Researcher: A phenylalanine on a helix, with arginines and acidic residues nearby, marks this site on phenyloxazoline synthase MbtB from Corynebacterium. The binder is an antibody Fv.

Target sequence: MSEQDDRTVGTVGTTGDAGGAVPAGAGTPGAGPAELDAVMDRLTAKVAGLMNIGVSEIDPEEELMDQGLDSVRLVEVVSFLREQGYRADFADLAEDSSLSAWRELLEDLGEDLGD

Starting heavy and light chains: VH: EVQLVQSGAEVKKPGASVKVSCKASGYGFTKQIFHWVRQAPGQGLEWIGGIDMILDDPFYRRKFQGRVTMTADTSTSTVYMELSSLRSEDTAVYYCARPENIFSTSLDYWGQGTLVTVSS VL: DVQVTQSPSSLSASVGDRVTITCRSSQSIKRSGKKDALSWYLHKPGKAPQLLIYEATNLESGVPDRFSGSGSGTDFTLTISSLQPEDFATYYCQQKRLTTFTFGQGTKVEIK

Predicted complex (target, then binder):
């Protein structure tokens, strides 16, 4: 799927001293459960930060919009997911804003790598 | 009231490009997602892609990736679709459309359509 | 992409008839297991498509109540309880489970 072109140039083949560059392997989600788990960990941390709470305070089965995540912050979630290589729609995220529902959504989007 | 008004019919040769405009009226242009759908003669409706005005982020059906560009001009409340490397099978009526809001899964408002004819 | 297939491709009917059109998706289109992202449109030559039904069963504002939608998951139906002269048109179902919109091939309802 088409992308927002505010992407920084991803660094390839850089030394650890090049600085400032996005790691070369970021951006294309992996097919396996371990890669999805890693993305979900980052997403959970992002949401916790947006809500100004600890990750352990989030019930993954409860809708985040019922726990304090507002629609303004949902824009930041969408933007974050697009940086991770997932083109999630506002409608999909808002329909069920639980982390467990979002994991299912990302799994579906990962199988369709052209979004 | 929401209205979507499109540019006029176009006749193009194979290999050329066409740029169709869609001017939106009503409030909230920058809070919407605009879509493009076409209908070739004797065929059904086919979704091409859209542009998310909130993030200024176009997205295209894979079939059209590499040939389509969708842009917008917020100062005129106008979205554009440009299709390049035209072929005869690109002859169609092209519609812009938008949902009621960004959470909707339907296309509630439609432009009048723009006939693009590709002929040698 | 999720594919949707309509049946029949065309039908002939008289004013006053009950008309039923089906739409079947290649996989469930319930988003997050809650709502079906299935819409129905009416399309006449020379005019823009008109939304009739959204989320499988919800009647769009201003659409006559002779139109109704039913179904869930993979099997959906549009019903016109008593066909009117203005209802002779081509009807499309449309899904949006994920990022793409997919339309059925259309069902042409013709006057008998």
């Amino acid at each position: 799927m088409s992308e927002q072109d505010d992407r920084t140039v991803g660094t390839v083949g850089t030394t650890g001293d090049a600085g400032g560059a996005v790691p070369a392997g970021a951006g294309t989600p992996g097919a396996g459960p371990a890669e999805l788990d890693a993305v979900m960990d980052r997403l959970t941390a992002k949401v916790a930060g947006l809500m100004n709470i600890g990750v352990s305070e989030i019930d993954p089965e409860e809708e985040l919009m019922d726990q304090g995540l507002d629609s303004v912050r949902l824009v930041e979630v969408v933007s974050f997911l697009r940086e991770q290589g997932y083109r999630a729609d506002f409608a999909d995220l808002a329909e069920d804003s639980s982390l467990s529902a979002w994991r299912e959504l990302l799994e579906d989007l990962g199988e369709d790598l052209g979004d | 009231e929401v209205q979507l008004v499109q540019s006029g019919a176009e006749v193009k040769k194979p290999g050329a490009s066409v740029k169709v405009s869609c001017k939106a009226s009503g409030y909230g242009f920058t809070k919407q997602i605009f879509h493009w759908v076409r209908q070739a003669p004797g065929q059904g409706l086919e979704w091409i892609g859209g542009i998310d005005m909130i993030l200024d982020d176009p997205f295209y059906r894979r079939k059209f990736q590499g040939r389509v560009t969708m842009t917008a001009d917020t100062s005129t409340s106008t979205v554009y679709m440009e299709l390049s490397s035209l072929r005869s099978e690109d002859t169609a009526v092209y519609y812009c459309a938008r949902p009621e809001n960004i959470f909707s899964t339907s296309l509630d408002y439609w432009g009048q359509g723009t006939l693009v004819t590709v002929s040698s | 992409d999720v594919q949707v297939t309509q049946s029949p491709s065309s039908l002939s009917a008289s004013v006053g008839d009950r008309v039923t059109i089906t739409c079947r998706s290649s996989q469930s289109i319930k988003r997050s297991g809650k709502k079906d992202a299935l819409s129905w449109y009416l399309h006449k030559p020379g005019k823009a498509p008109q939304l009739l039904i959204y989320e499988a069963t919800n009647l769009e504002s201003g659409v006559p109540d002779r139109f109704s939608g039913s179904g869930s998951g993979t099997d959906f139906t549009l019903t016109i309880s008593s066909l009117q002269p203005e209802d002779f048109a081509t009807y499309y179902c449309q899904q949006k489970r994920l990022t793409t919109f997919t339309f059925g091939q259309g069902t042409k309802v013709e006057i008998k």

How do they meet?

Modeller: None of these binders has been made or assayed, so structures and binding effects alike are predictions. Numbering runs sequentially along each chain, without an antibody scheme. Heavy I54, I102 and F103 surround that phenylalanine, target F90. Heavy D52 and D57 form salt bridges with target R82, and heavy D57 also reaches target R87. The light loops face a largely acidic surface.

Researcher: Is there any binding benefit from heavy D52N, L55F and I102T together?

Modeller: None, they are a large predicted liability. In the parent, meaning the best design so far, heavy D52 pairs with target R82, heavy L55 leans on that arginine, and heavy I102 touches target F90. The variant has no reliable pose. Losing both charge and hydrophobic surface may be responsible, but no single swap can be blamed.

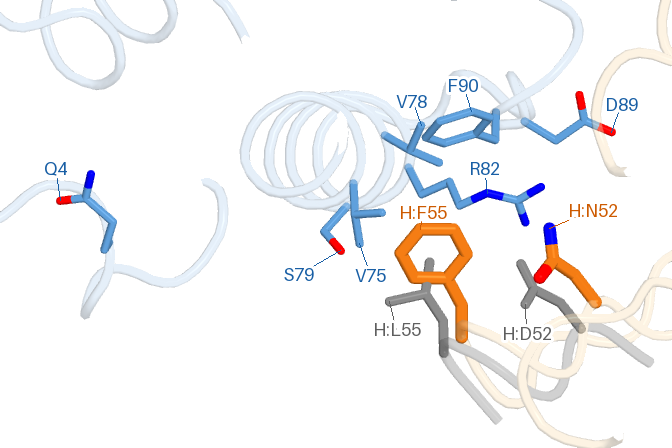
Heavy L55F and D52N are shown near target V78, R82 and F90, with old side chains gray, new ones orange and target residues blue. Only one of the repeated predictions is pictured each time, with dashes for its possible hydrogen bonds; the text goes by what most predictions agree on, which may be fewer bonds.

Researcher: Where does light T99N land relative to the parent?

Modeller: Far above it in the predictions, so it becomes the parent. In CDR-L3, threonine simply rests against target R87, whereas asparagine hydrogen-bonds to that residue, backbone included. Its amide probably suits those polar groups better. The pose also shifts, adding salt bridges from light K96 to target D92 and light R97 to target D112.

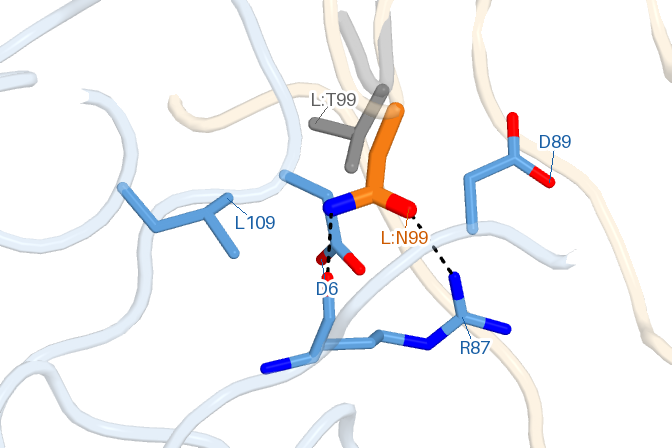
Light T99N is shown near target R87 and D89, with the old binder laid onto the new pose.

Researcher: Is complex formation favoured or disfavoured by heavy I54V with light L98W and T100I?

Modeller: Strongly disfavoured, as modelled. Heavy I54 touches target V75 and F90, light L98 lies along target D108, L109 and D112, and light T100 has no lasting contact. No dependable pose emerges afterwards. Valine may fall short or tryptophan may crowd the helix, but this step cannot separate them.

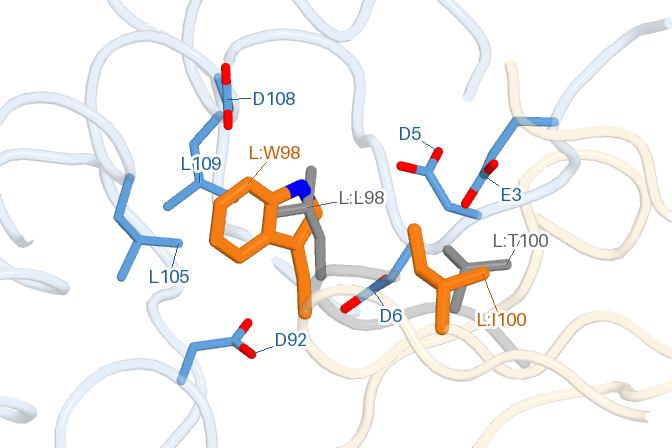
Light L98W and T100I are shown on the earlier design's pose, near target L105, D108 and L109.

Researcher: Is heavy F103W neutral as far as binding goes?

Modeller: No, it is predicted to be detrimental. Either ring at this CDR-H3 position meets target L74, F90 and A94, so the contacts don't explain the loss. The pose moves, perhaps because the larger indole fits this hydrophobic patch less comfortably.

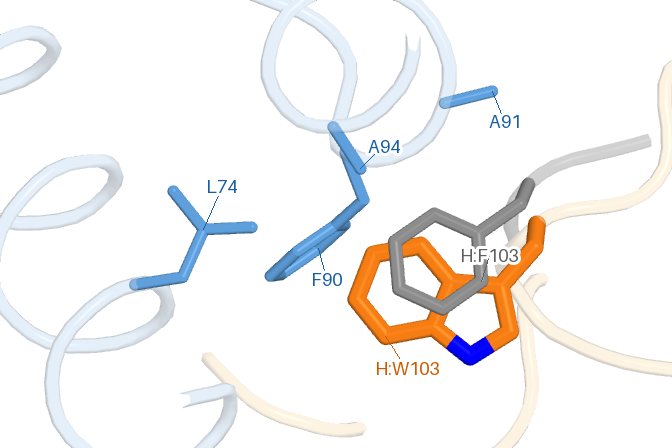
Heavy F103W is shown beside target L74, F90 and A94.

Researcher: Does heavy D52N alone help, hurt or do neither?

Modeller: It hurts predicted binding. The parent's aspartate, in CDR-H2, forms salt bridges with target R82 and R87, while asparagine only grazes target F90. Their shapes are similar, which points to the lost charge. A new backbone hydrogen bond from heavy P58 to target R87 does not make up the difference.

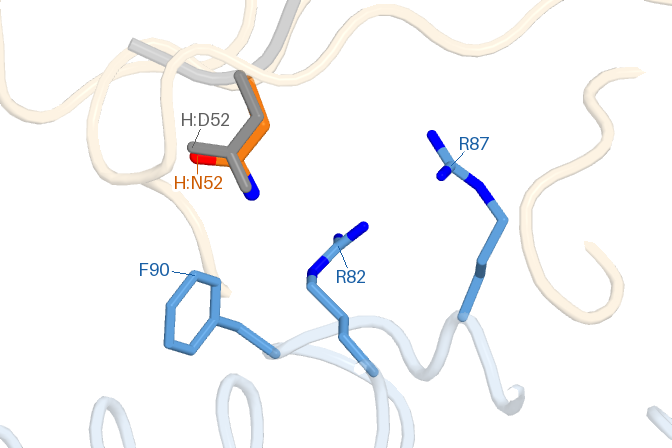
Heavy D52N is shown with target R82, R87 and F90.

Researcher: Any binding benefit from heavy L55E and D57Q with light Q27R?

Modeller: None, the computed penalty is large. Heavy L55 sits against target V78 and R82, heavy D57 pairs with target R82 and R87, and light Q27 has no regular partner. The variant cannot be placed with confidence. Possibly an acid at heavy 55 replaces neither the leucine's packing nor the aspartate's salt bridges.

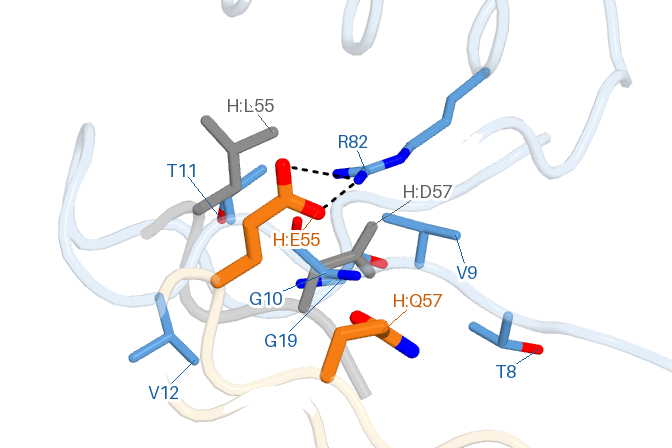
Heavy L55E and D57Q are shown with target R82 and the target stretch from T8 to V12.

Researcher: Where does a variant with heavy D52F, L55I and D56E land?

Modeller: Far below the parent, by prediction. Heavy D52 pairs with target R82 and R87, heavy L55 meets target V78 and R82, and heavy D56 makes no consistent contact. The new pose is uncertain. Removing the acid at heavy 52 is a plausible cause, given the asparagine result, though the other swaps may contribute.

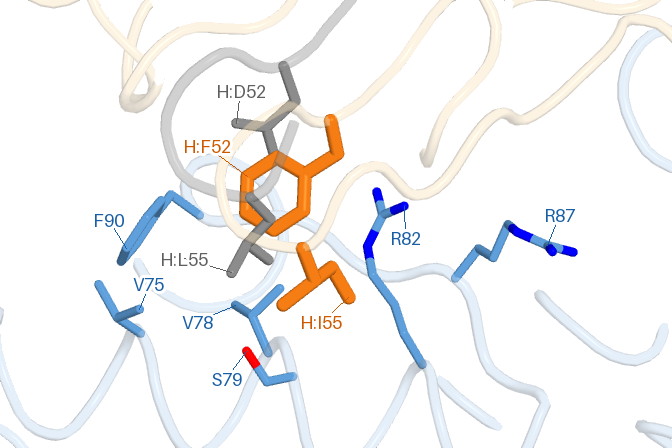
Heavy L55I and D52F are shown near target V78, R82, R87 and F90.

Researcher: Does light L98Y favour or disfavour the complex?

Modeller: It strongly disfavours the modelled complex. Leucine contacts target D108, L109 and D112. Tyrosine spreads over target D92, L105, D108 and L109 and hydrogen-bonds to target D108. But the pose shifts: light N99 loses its bond to the target R87 backbone, and heavy D57 stops packing against target R82. The bigger ring seems to gain local contacts at the expense of more valuable ones.

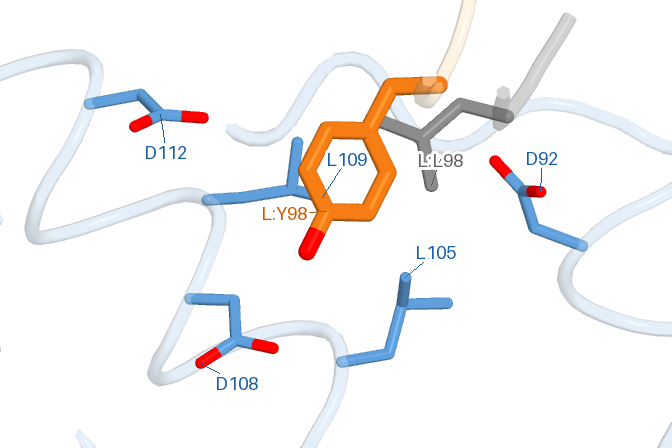
Light L98Y is shown among target D92, L105, D108, L109 and D112.

Researcher: Is light R97Y a neutral change?

Modeller: No, it is predicted to be beneficial, and it joins light T99N in the parent. Arginine forms a salt bridge with target D112, whereas tyrosine merely brushes target D108. Those contacts don't account for the gain, although the accompanying shift in pose might.

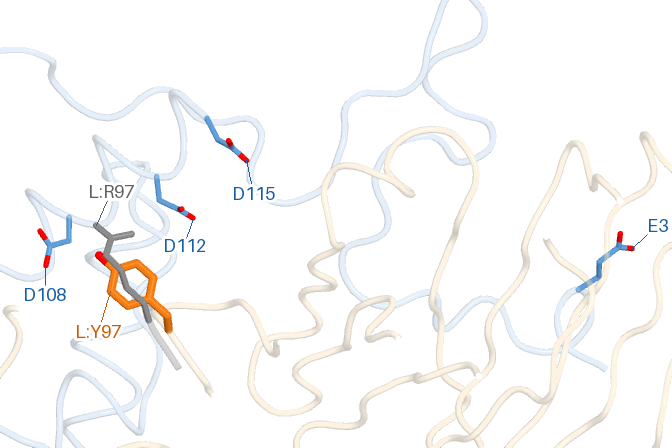
Light R97Y is shown near target D108, D112 and D115.

Researcher: How would you rate light Y97K: helpful, harmful or neutral?

Modeller: Very harmful to predicted binding. Tyrosine's faint touch on target D108 disappears, lysine finds no steady partner, and heavy L55 leaves target V78 as the pose moves. Both arginine and lysine trail tyrosine, so positive charge appears unhelpful here despite the nearby acids.

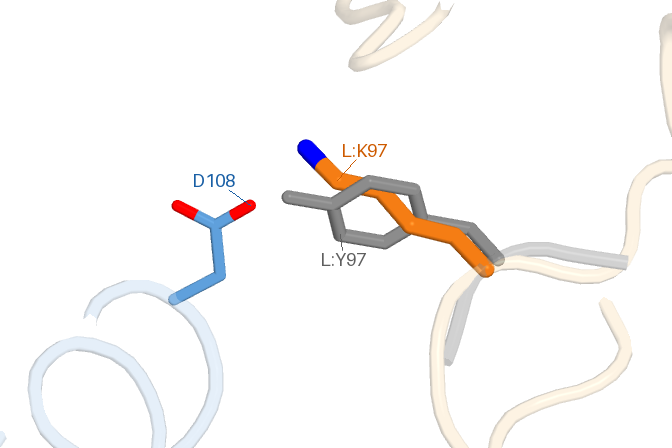
Light Y97K is shown with target D108.

Researcher: Is anything gained from heavy D52E and N101D with light I29T?

Modeller: Yes, there is a predicted binding benefit, and all three pass into the parent. Glutamate at heavy 52 keeps the salt bridge to target R82 and also reaches target F90, presumably through its extra methylene. The other two positions have no stable target contact before or after, and light R31 loses its bridge to target E95. The glutamate offers the most visible explanation, but the credit belongs to the set.

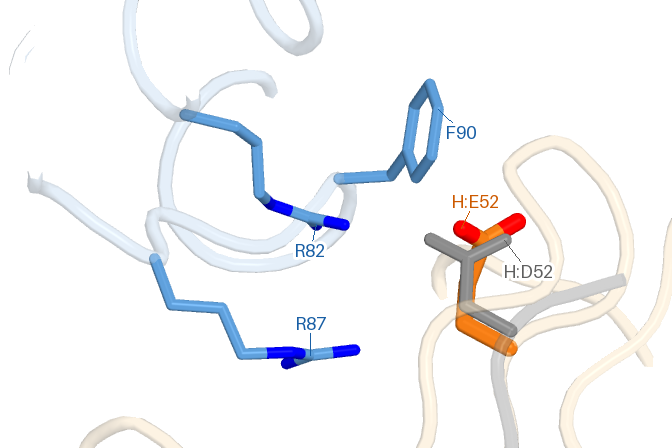
Heavy D52E is shown with target R82, R87 and F90.

Researcher: Where does light R31H land against that parent?

Modeller: On par in the predictions, so arginine stays. In this parent it rests on target L105. Histidine keeps that contact and adds packing and a hydrogen bond with target D108, which apparently bring no net advantage.

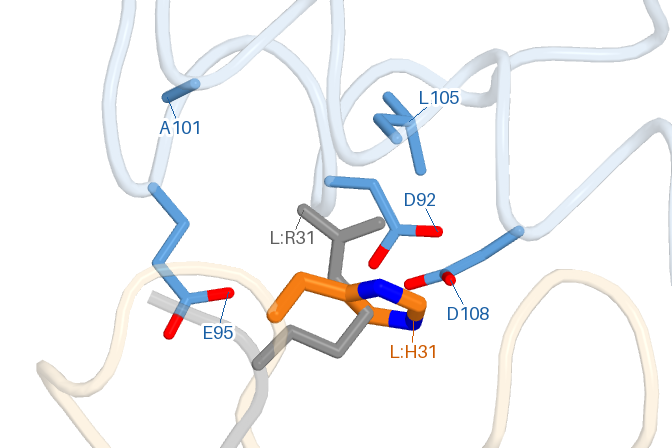
Light R31H is shown near target E95, L105 and D108.

Researcher: Is complex formation favoured or disfavoured by heavy I102M and F103V with light N99L?

Modeller: Heavily disfavoured, as computed. Methionine still meets target F90, as isoleucine does. Valine contacts target A91 and A94 but gives up the ring's reach to target L74 and F90. Light L99 trades the hydrogen bonds with target R87 for packing against target D89, and heavy E52 loses its bridge to target R82. The damage probably has both hydrophobic and polar sources.

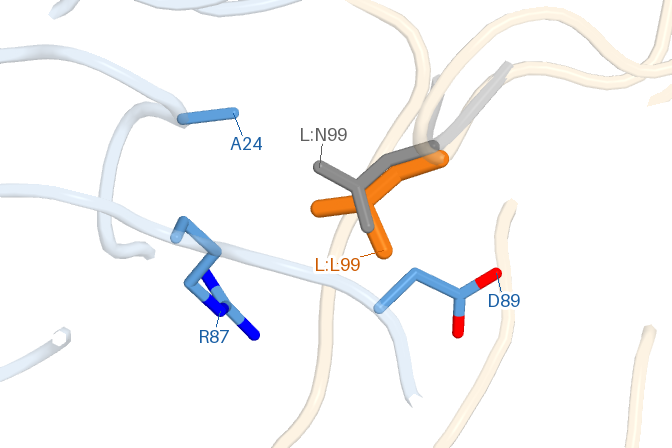
Light N99L is shown near target R87 and D89, with the old binder laid onto the new pose.

Researcher: Is heavy T105F with light S32R and K34G neutral for binding?

Modeller: Yes, it is predicted to be about neutral, and the parent is kept. Heavy 105 goes from grazing target A91 to lying against target A91 and E95. Light 32 exchanges a hydrogen bond to target E95 for salt bridges with target E61, D96 and E104. Light 34 surrenders its bridges to target E63 and D96, and as glycine makes a backbone hydrogen bond to target E95. Gains and losses may cancel.

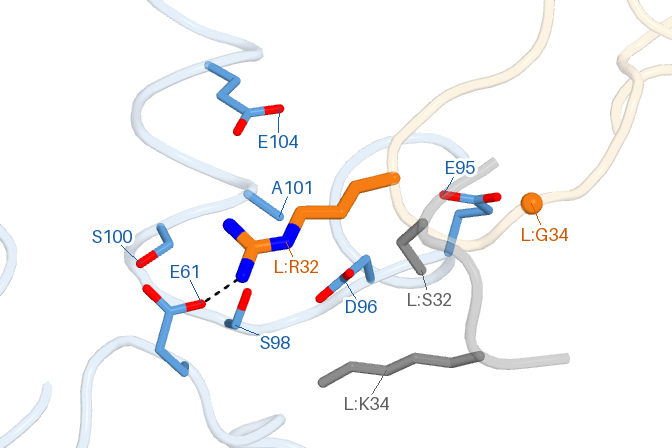
Light S32R and K34G are shown with target E61, E95, D96 and E104.

Researcher: Does heavy F59E help, hurt or make no difference?

Modeller: It hurts, according to the prediction. Phenylalanine lies against target R87, and glutamate forms a salt bridge with it instead. Heavy P58 gains a backbone hydrogen bond to that arginine, but light N99 loses a hydrogen bond to it. With heavy D57 already supplying an acid, a broad packing surface may be worth more here.

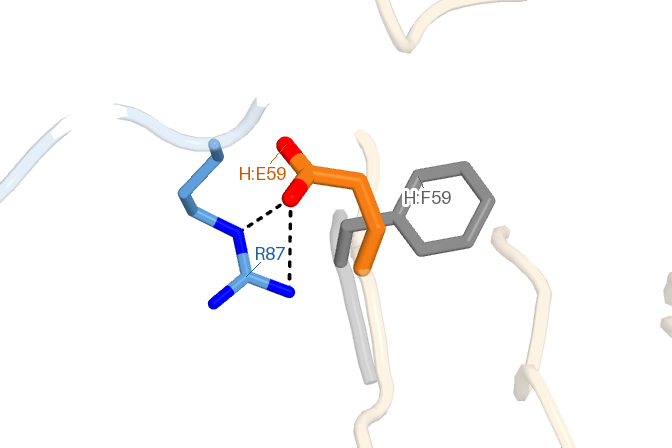
Heavy F59E is shown beside target R87.

Researcher: Any binding benefit from heavy F59W?

Modeller: No benefit and no harm are predicted, so phenylalanine remains. Tryptophan also lies against target R87, with a shift in pose. This suggests that either aromatic face can serve the arginine.

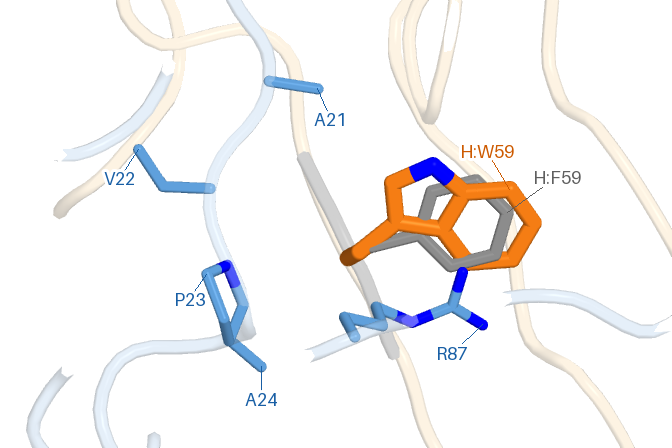
Heavy F59W is shown near target R87 and target A21 to A24, with the old binder laid onto the new pose.

Researcher: Where do heavy E52D, F59M and I102Y together land relative to the parent?

Modeller: Far below it, as modelled. Heavy E52 engages target R82 and F90, heavy F59 covers target R87, and heavy I102 touches target F90. The variant has no trustworthy pose. Aspartate at heavy 52 is compatible with earlier parents, so suspicion falls more on the lost ring at heavy 59 or the added bulk at heavy 102, though neither swap is isolated.

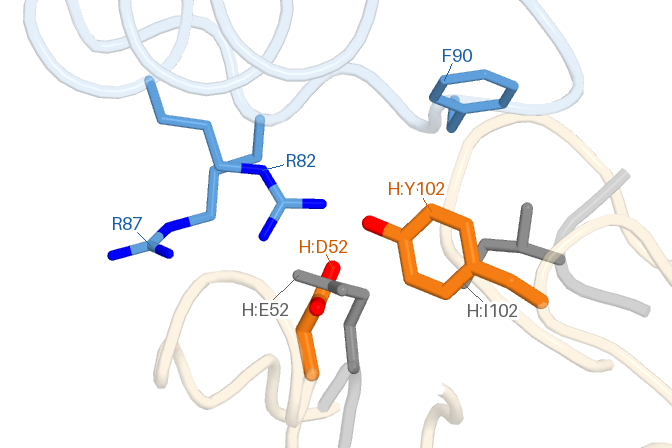
Heavy E52D and I102Y are shown with target R82, R87 and F90.

Researcher: Which design ranks highest overall?

Modeller: The one carrying heavy D52E and N101D with light I29T, R97Y and T99N. It is predicted to bind far better than the start, and its interface is modelled with confidence.

Its sequences: VH: EVQLVQSGAEVKKPGASVKVSCKASGYGFTKQIFHWVRQAPGQGLEWIGGIEMILDDPFYRRKFQGRVTMTADTSTSTVYMELSSLRSEDTAVYYCARPEDIFSTSLDYWGQGTLVTVSS VL: DVQVTQSPSSLSASVGDRVTITCRSSQSTKRSGKKDALSWYLHKPGKAPQLLIYEATNLESGVPDRFSGSGSGTDFTLTISSLQPEDFATYYCQQKYLNTFTFGQGTKVEIK

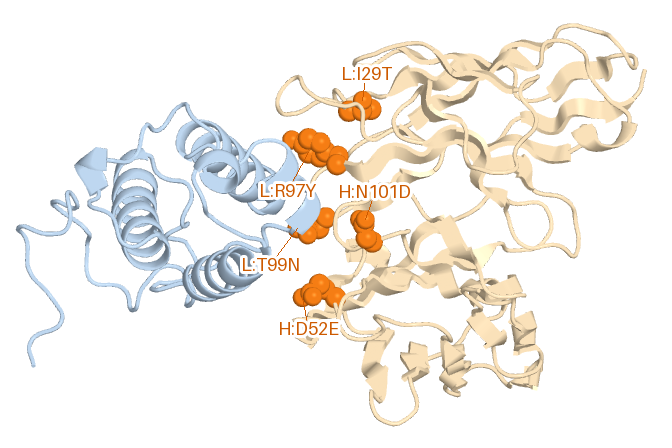
The whole final complex is shown with the target pale blue, the binder pale orange and side chains that differ from the start as orange spheres.

Researcher: So what does this target want from a binder?

Modeller: The predictions favour hydrophobic cover around target F90, supplied by heavy I54, I102 and F103, with phenylalanine preferred over tryptophan at heavy 103. For target R82 and R87, they favour acids at heavy 52 and 57, leucine at heavy 55, an aromatic ring at heavy 59 and a hydrogen-bonding asparagine at light 99. Support for heavy 54, 55, 57 and 102 comes only from contacts and combined swaps.

On the acidic side, they favour leucine at light 98 and tyrosine at light 97. Light K34 and K96 supply salt bridges, although CDR-L1 tolerates some rearrangement. They argue against neutralising heavy 52, an acid at heavy 59, a positive charge at light 97 and tyrosine at light 98. Extra local contacts are not expected to pay if they disturb the hold on the target's arginines.